Biochemist: Which surface does this 90-residue minibinder cover on its target, transcription elongation factor GreA from Candidatus Phytoplasma phoenicium?

The target sequence: MQNILKNVKIIFTSSENKKIYIGKTVYLKFLNTSEPNQLVYLVGALEADPFENKISIESPLGQSLKGCEAGDQVLVKTEKGKNFKVEILKVE

The starting binder: SSEESYEEFRERLRELANRYQREFEDDEEEGRAILRVINRVLEIVDNSDEEDSLEDFRYLLRKIELGLPDKQMSAFFRELYDLLDDYEDQ

Computed backbone of the complex, before any changes:
């Protein structure tokens, strides 16, 4: 009984807390630029402030990260700039 | 020549920023993020010399690419890119 409940709790906790959605804090590594690793906060459009690393969930970066997990490599498509890849190092 | 070209660039940036600032001045929701960026552009224009300003504008453009909410905000972003590209091609 207790081992089964422990395993179920770990699985649910891991699944629910691993994915990126609004409100998450995400640590990123940039793969095809010399840009340093960055910590970004996923927020709503009204709260967006790129200079405080508050990234709108509706932005190109936000949409590319949505639903991803630590360890994923994600291609971010931008309309004006060059496309780039990031690796998700951590999600909190 | 370079100094004169930079002053012309500053004037164009200021005009661009002021135009978009007026457009979003009364927008309490979607305009808020754009106004923060516009105010940062004006701050850079008013407070930096040429070398510092170009580094700051490149950083600004990168942050915009990463985090602004939708493509409609990209009109200002596109014009800012175009101005910087035009200046750097001189």

Structural biologist: It covers the target loop carrying A48, P50 and F51, a hydrophobic patch of F30, L61 and F84, and the charged residues E35, E79 and K80. Binder helices 2, 3 and 4 make the contacts, along with the loop after helix 3. All structures and binding effects here are computed, not measured.

Biochemist: Each mutant builds on the best design so far, the parent sequence. What does R58→S do in binder helix 3?

Structural biologist: Predicted affinity rises sharply. Neither side chain holds a steady contact with the target, but nearby residues rearrange. Binder G67 switches its backbone hydrogen bond from target S56 to L61. Binder L66 gives up a hydrogen bond to target S59 and settles against E35, while binder L68 meets target N53. The benefit seems indirect, perhaps a better seating of that loop. This mutant becomes the parent sequence.

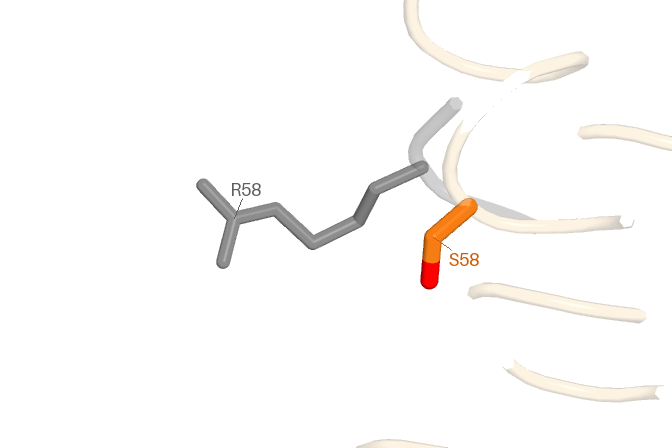
R58→S, with no target residue near enough to draw; close-ups show the old side chain in gray, the new in orange and target residues in blue. Only one of the repeated predictions is pictured each time, with dashes for its possible hydrogen bonds; some don't hold up in repeat predictions, and the text doesn't count them.

Biochemist: What about Y81→V in helix 4?

Structural biologist: It is expected to hurt badly. The tyrosine only grazes target K80, and valine rests against it, but the binder shifts, and its A33 and I44 leave target L46 and F51. The large ring may support the binder's own helix packing.

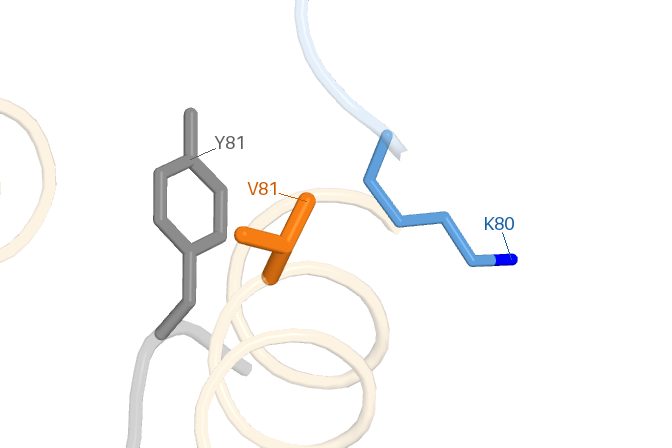
Y81→V beside target K80.

Biochemist: And R62→K, which keeps a positive charge in helix 3?

Structural biologist: That mutant is far inferior by the score. Lysine retains the salt bridge to target E35 but loses arginine's packing against it. The pose moves, separating binder A33, I44 and L66 from target L46, F51 and F30, respectively. In this parent sequence, preserving the charge is not enough.

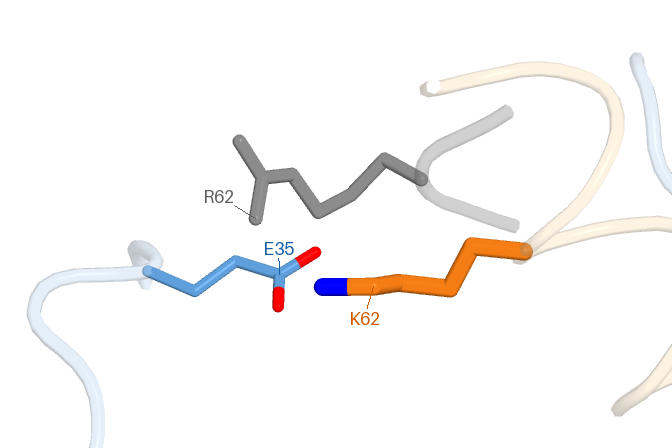
R62→K beside target E35.

Biochemist: How does P69→A fare, in the loop after helix 3?

Structural biologist: Predicted affinity falls steeply. The proline lies against target P50, whereas alanine ends up against E58 in a shifted pose, and binder V37 and I44 come off target F51. Proline restricts the backbone, so it may hold this loop in a shape that fits.

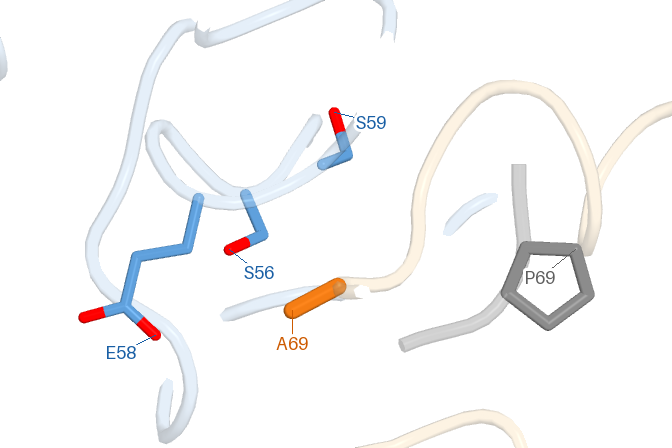
P69→A with target S56, E58 and S59, the old binder overlaid on the new pose.

Biochemist: Suppose E29→Q, just before helix 2, comes with V37→I inside that helix?

Structural biologist: Together they are expected to hurt greatly, and the model cannot place the binder reliably. In the parent sequence, E29 brushes target L46, and V37 nestles against target P50 and F51. Extra bulk could crowd those rings, but this mutant cannot separate the two mutations.

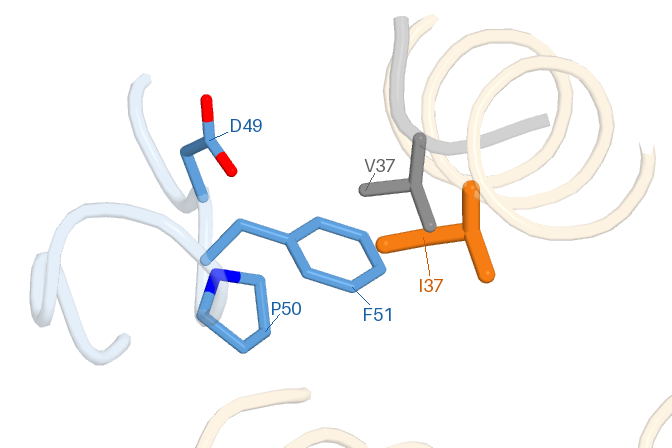
V37→I, from the double mutant, with target D49, P50 and F51.

Biochemist: What happens with K63→R in helix 3 and D70→E in the following loop?

Structural biologist: The pair is inferior by the score. Arginine keeps lysine's contacts with target P50 and N53, adding hydrogen bonds to Q38 and the P50 backbone. Binder position 70, however, loses its hydrogen bond to target S56, and the longer glutamate lies against P60, near the like charge of E79. The pose shifts, and binder G67 loses its bond to target L61. Repulsion may outweigh the new bonds, though either mutation could be responsible.

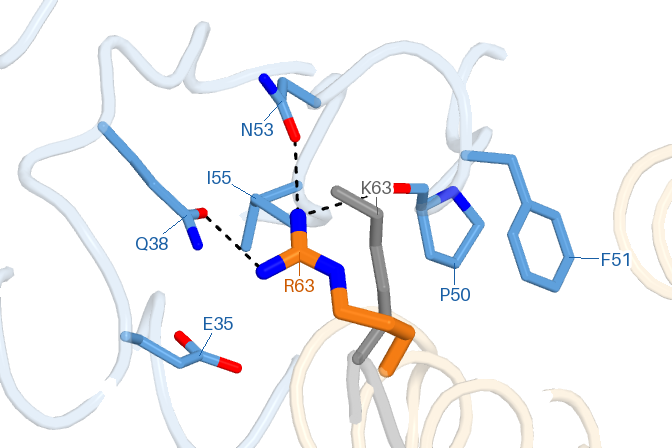
K63→R, from the double mutant, with target Q38, P50 and N53 among its neighbors.

Biochemist: What does L60→F bring to helix 3?

Structural biologist: A large fall in predicted affinity, with no dependable binding pose. The leucine sits against target F51, as do binder V37 and I44. Aromatic rings can pair well, but this space may be too tight for a second one.

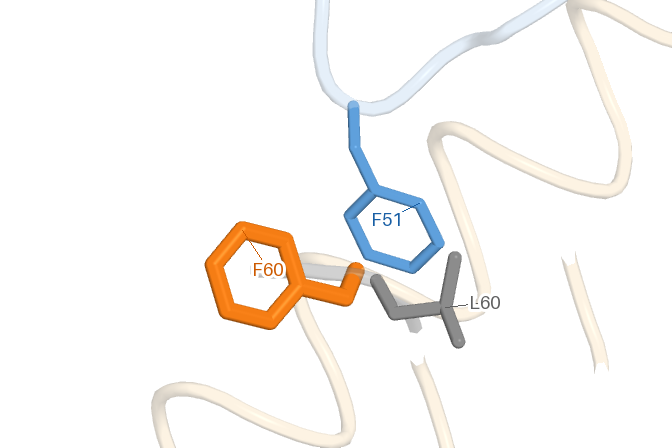
L60→F beside target F51.

Biochemist: And E4→M in helix 1, combined with K63→I?

Structural biologist: By the score this is much inferior, and the binder's placement is uncertain. E4 has no lasting target contact, whereas K63 lays its chain on target P50 and hydrogen-bonds to N53. Isoleucine's side chain cannot make that bond, which makes it the likelier cause, although it is not isolated here.

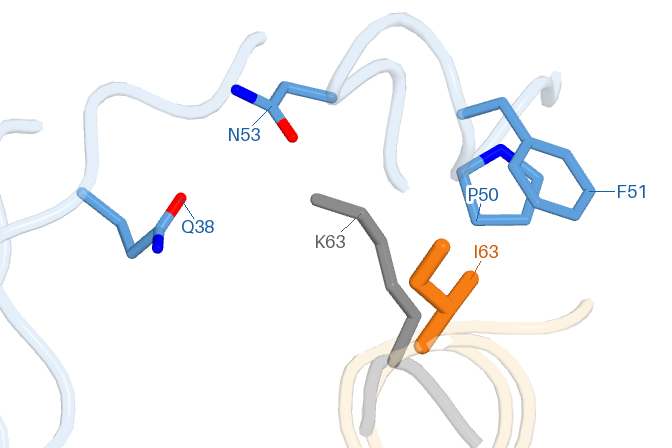
K63→I, from the double mutant, with target Q38, P50, F51 and N53.

Biochemist: How about L60→I, an isomer of the same size?

Structural biologist: It is expected to hurt. Isoleucine still touches target F51, but the binder shifts, its I44 leaves that ring, and its E30 approaches the like charge of target E58. Taken with the phenylalanine result, this suggests that the position needs leucine's particular shape as well as its hydrophobicity.

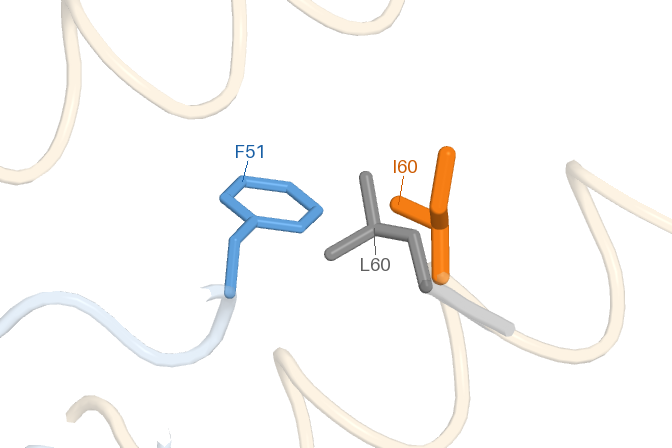
L60→I beside target F51.

Biochemist: What about L66→Y, at the end of helix 3?

Structural biologist: Predicted affinity falls a long way. Tyrosine touches the same target residues as leucine: F30, E35 and F84. Its neighbors suffer, though, with binder L68 leaving target N53 and L61, and binder R62 no longer packing against target E35. The larger ring probably keeps them from sitting close.

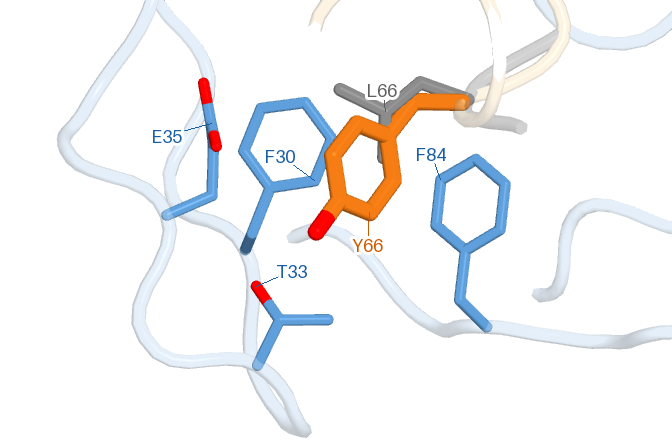
L66→Y with target F30, T33, E35 and F84.

Biochemist: What does V37→I do on its own?

Structural biologist: It is expected to hurt severely. Isoleucine keeps target F51 but loses P50, and the pose moves. Binder L66 and G67 revert to their starting hydrogen bonds with target S59 and S56. One extra methylene seems enough to unseat the binder, and could account for the earlier result with E29→Q.

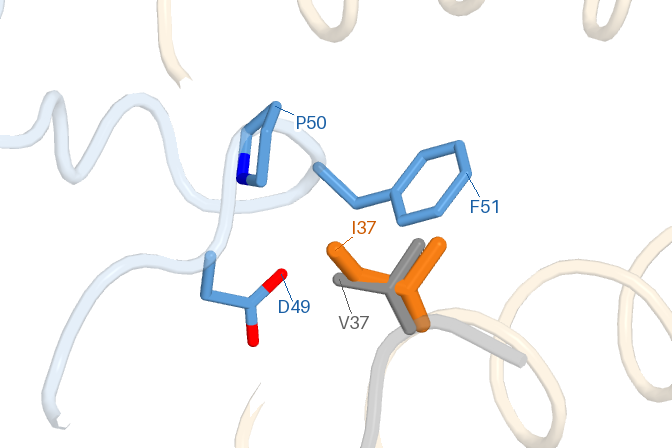
V37→I alone, with target D49, P50 and F51.

Biochemist: And D82→E in helix 4?

Structural biologist: Predicted affinity is essentially unchanged. D82 forms a salt bridge with target K80 in the starting design, but in this parent sequence neither acid has a stable partner on the target, so the extra length appears to matter little. D82 stays.

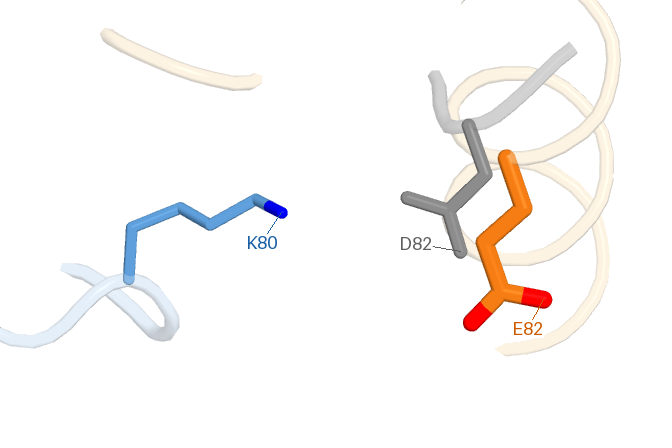
D82→E with target K80.

Biochemist: What comes of I64→L in helix 3?

Structural biologist: The mutant is superior by the score. Neither residue touches the target consistently in this comparison, so contacts do not explain the gain. Leucine generally suits a helix better than isoleucine, which branches next to the backbone, and it may steady the fold. The parent sequence now carries R58→S and I64→L.

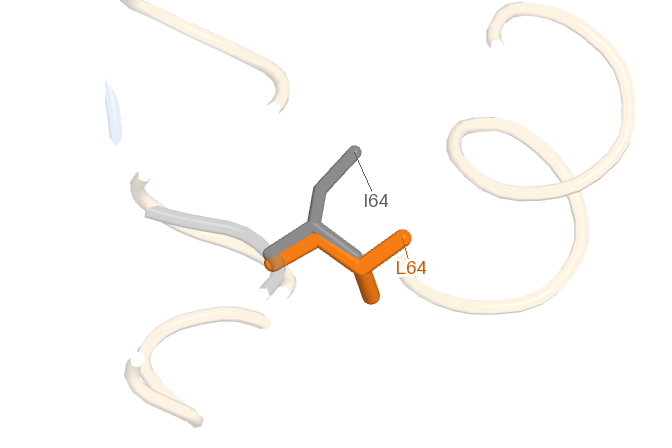
I64→L, with no target residue close enough to show.

Biochemist: On that background, what about R62→K together with R78→L in helix 4?

Structural biologist: The combination is expected to help, and both mutations join the parent sequence. Binder K62 keeps the salt bridge to target E35 and adds packing against it. Position 78 trades a salt bridge with target E79 for contact with K80, whose long hydrocarbon chain can suit leucine. Binder R32 also gains a salt bridge to target E47. R62→K alone is expected to hurt in the earlier background, so its effect may depend on context, or R78→L may outweigh it. Neither can be credited separately.

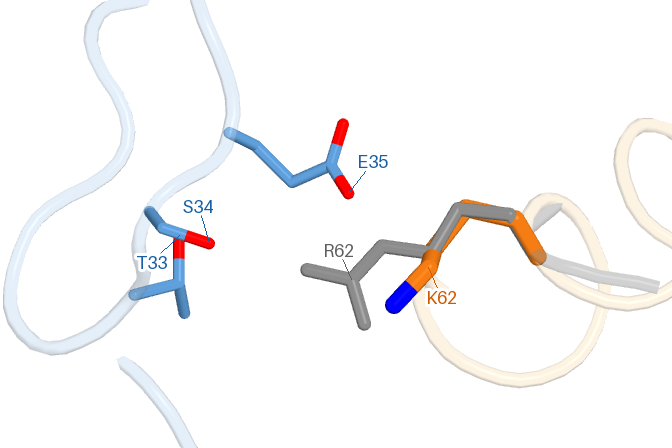
R62→K, from the double mutant, with target T33, S34 and E35.

Biochemist: How does L54→T fare in helix 3?

Structural biologist: It is greatly inferior by the score. Neither side chain has a persistent target contact, yet binder R32, V41 and L66 lose their packing against target L46, F51 and E35, respectively, while other contacts form. A small, polar, branched residue may weaken the helix or its packing within the binder.

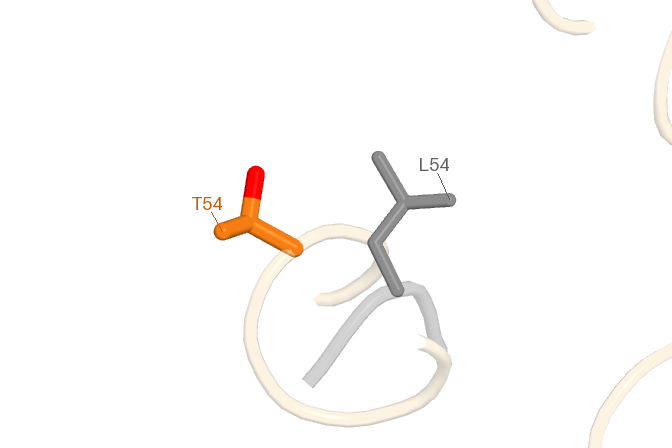
L54→T, with the old binder overlaid on the new pose and no target residue in drawing range.

Biochemist: What about reversing a charge in helix 2, with R36→E?

Structural biologist: Predicted affinity falls heavily, and no trustworthy pose emerges. The arginine donates hydrogen bonds to the backbone of target L46 and A48. Glutamate cannot do that, and would bring negative charge near target E47 and D49, which plausibly explains the loss.

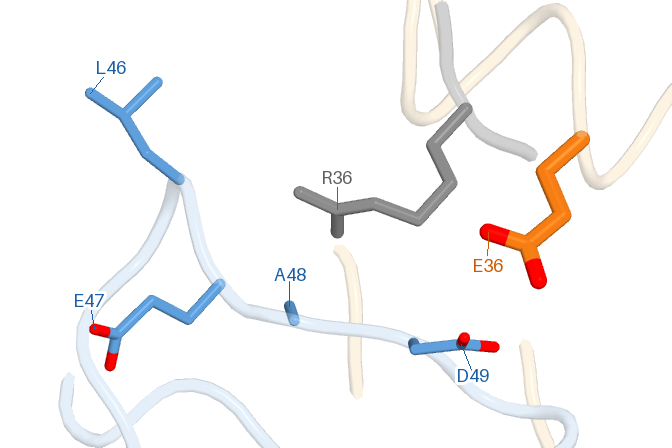
R36→E with target L46, E47, A48 and D49.

Biochemist: And V37→F paired with P69→S?

Structural biologist: That is expected to hurt a great deal, again without a reliable pose. In the parent sequence, V37 touches target F51 and P69 touches target P50. Crowding at one position and a looser loop at the other would fit their earlier single mutants, but the shares here are unknown.

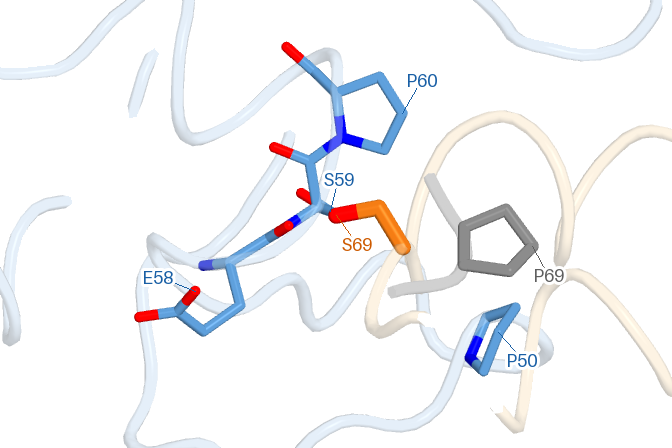
P69→S, from the double mutant overlaid on the parent's pose, with target P50, E58, S59 and P60.

Biochemist: Which design comes out best overall?

Structural biologist: The one carrying R58→S, R62→K, I64→L and R78→L. It is far superior to the start by the score, and its interface is predicted with confidence.

Its sequence: SSEESYEEFRERLRELANRYQREFEDDEEEGRAILRVINRVLEIVDNSDEEDSLEDFSYLLKKLELGLPDKQMSAFFLELYDLLDDYEDQ

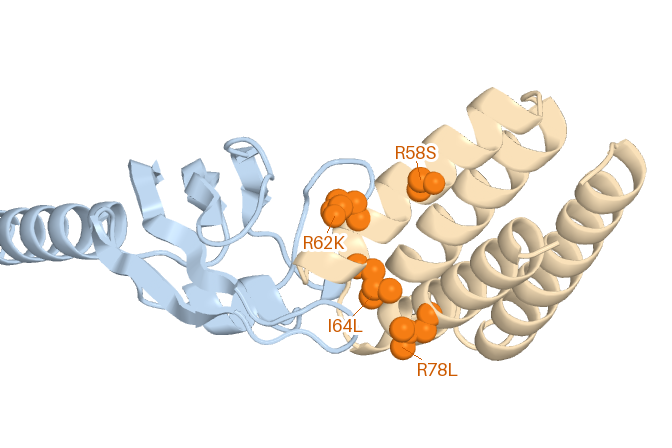
The whole final complex, with the target pale blue, the binder pale orange and side chains that differ from the start as orange spheres.

Biochemist: So what does this target want from a binder?

Structural biologist: The predictions favor a closely fitted, mostly hydrophobic surface around target P50 and F51. Binder V37, R40, V41, I44 and L60 surround F51, while K63, P69, M73 and F77 cover P50. Binder L66 covers target F30 and F84, with L68 against target I55 and L61, and G67 bonding to the L61 backbone.

Around these, they favor positive side chains: binder R36 for the backbone of target L46 and A48, R32 for target E47, K62 for target E35, and K63 for target N53. Binder L64, L78 and Y81 lie against target K80 in the final model. Without touching the target steadily, serine at binder position 58 and leucine at 54 are also preferred.

They argue against extra bulk at binder positions 37, 60 and 66, branching next to the backbone at 60 and 64, an acid at 36, and replacing P69 or shrinking Y81. Even a mutation that keeps its own contacts can lower predicted affinity when the rest of the interface shifts.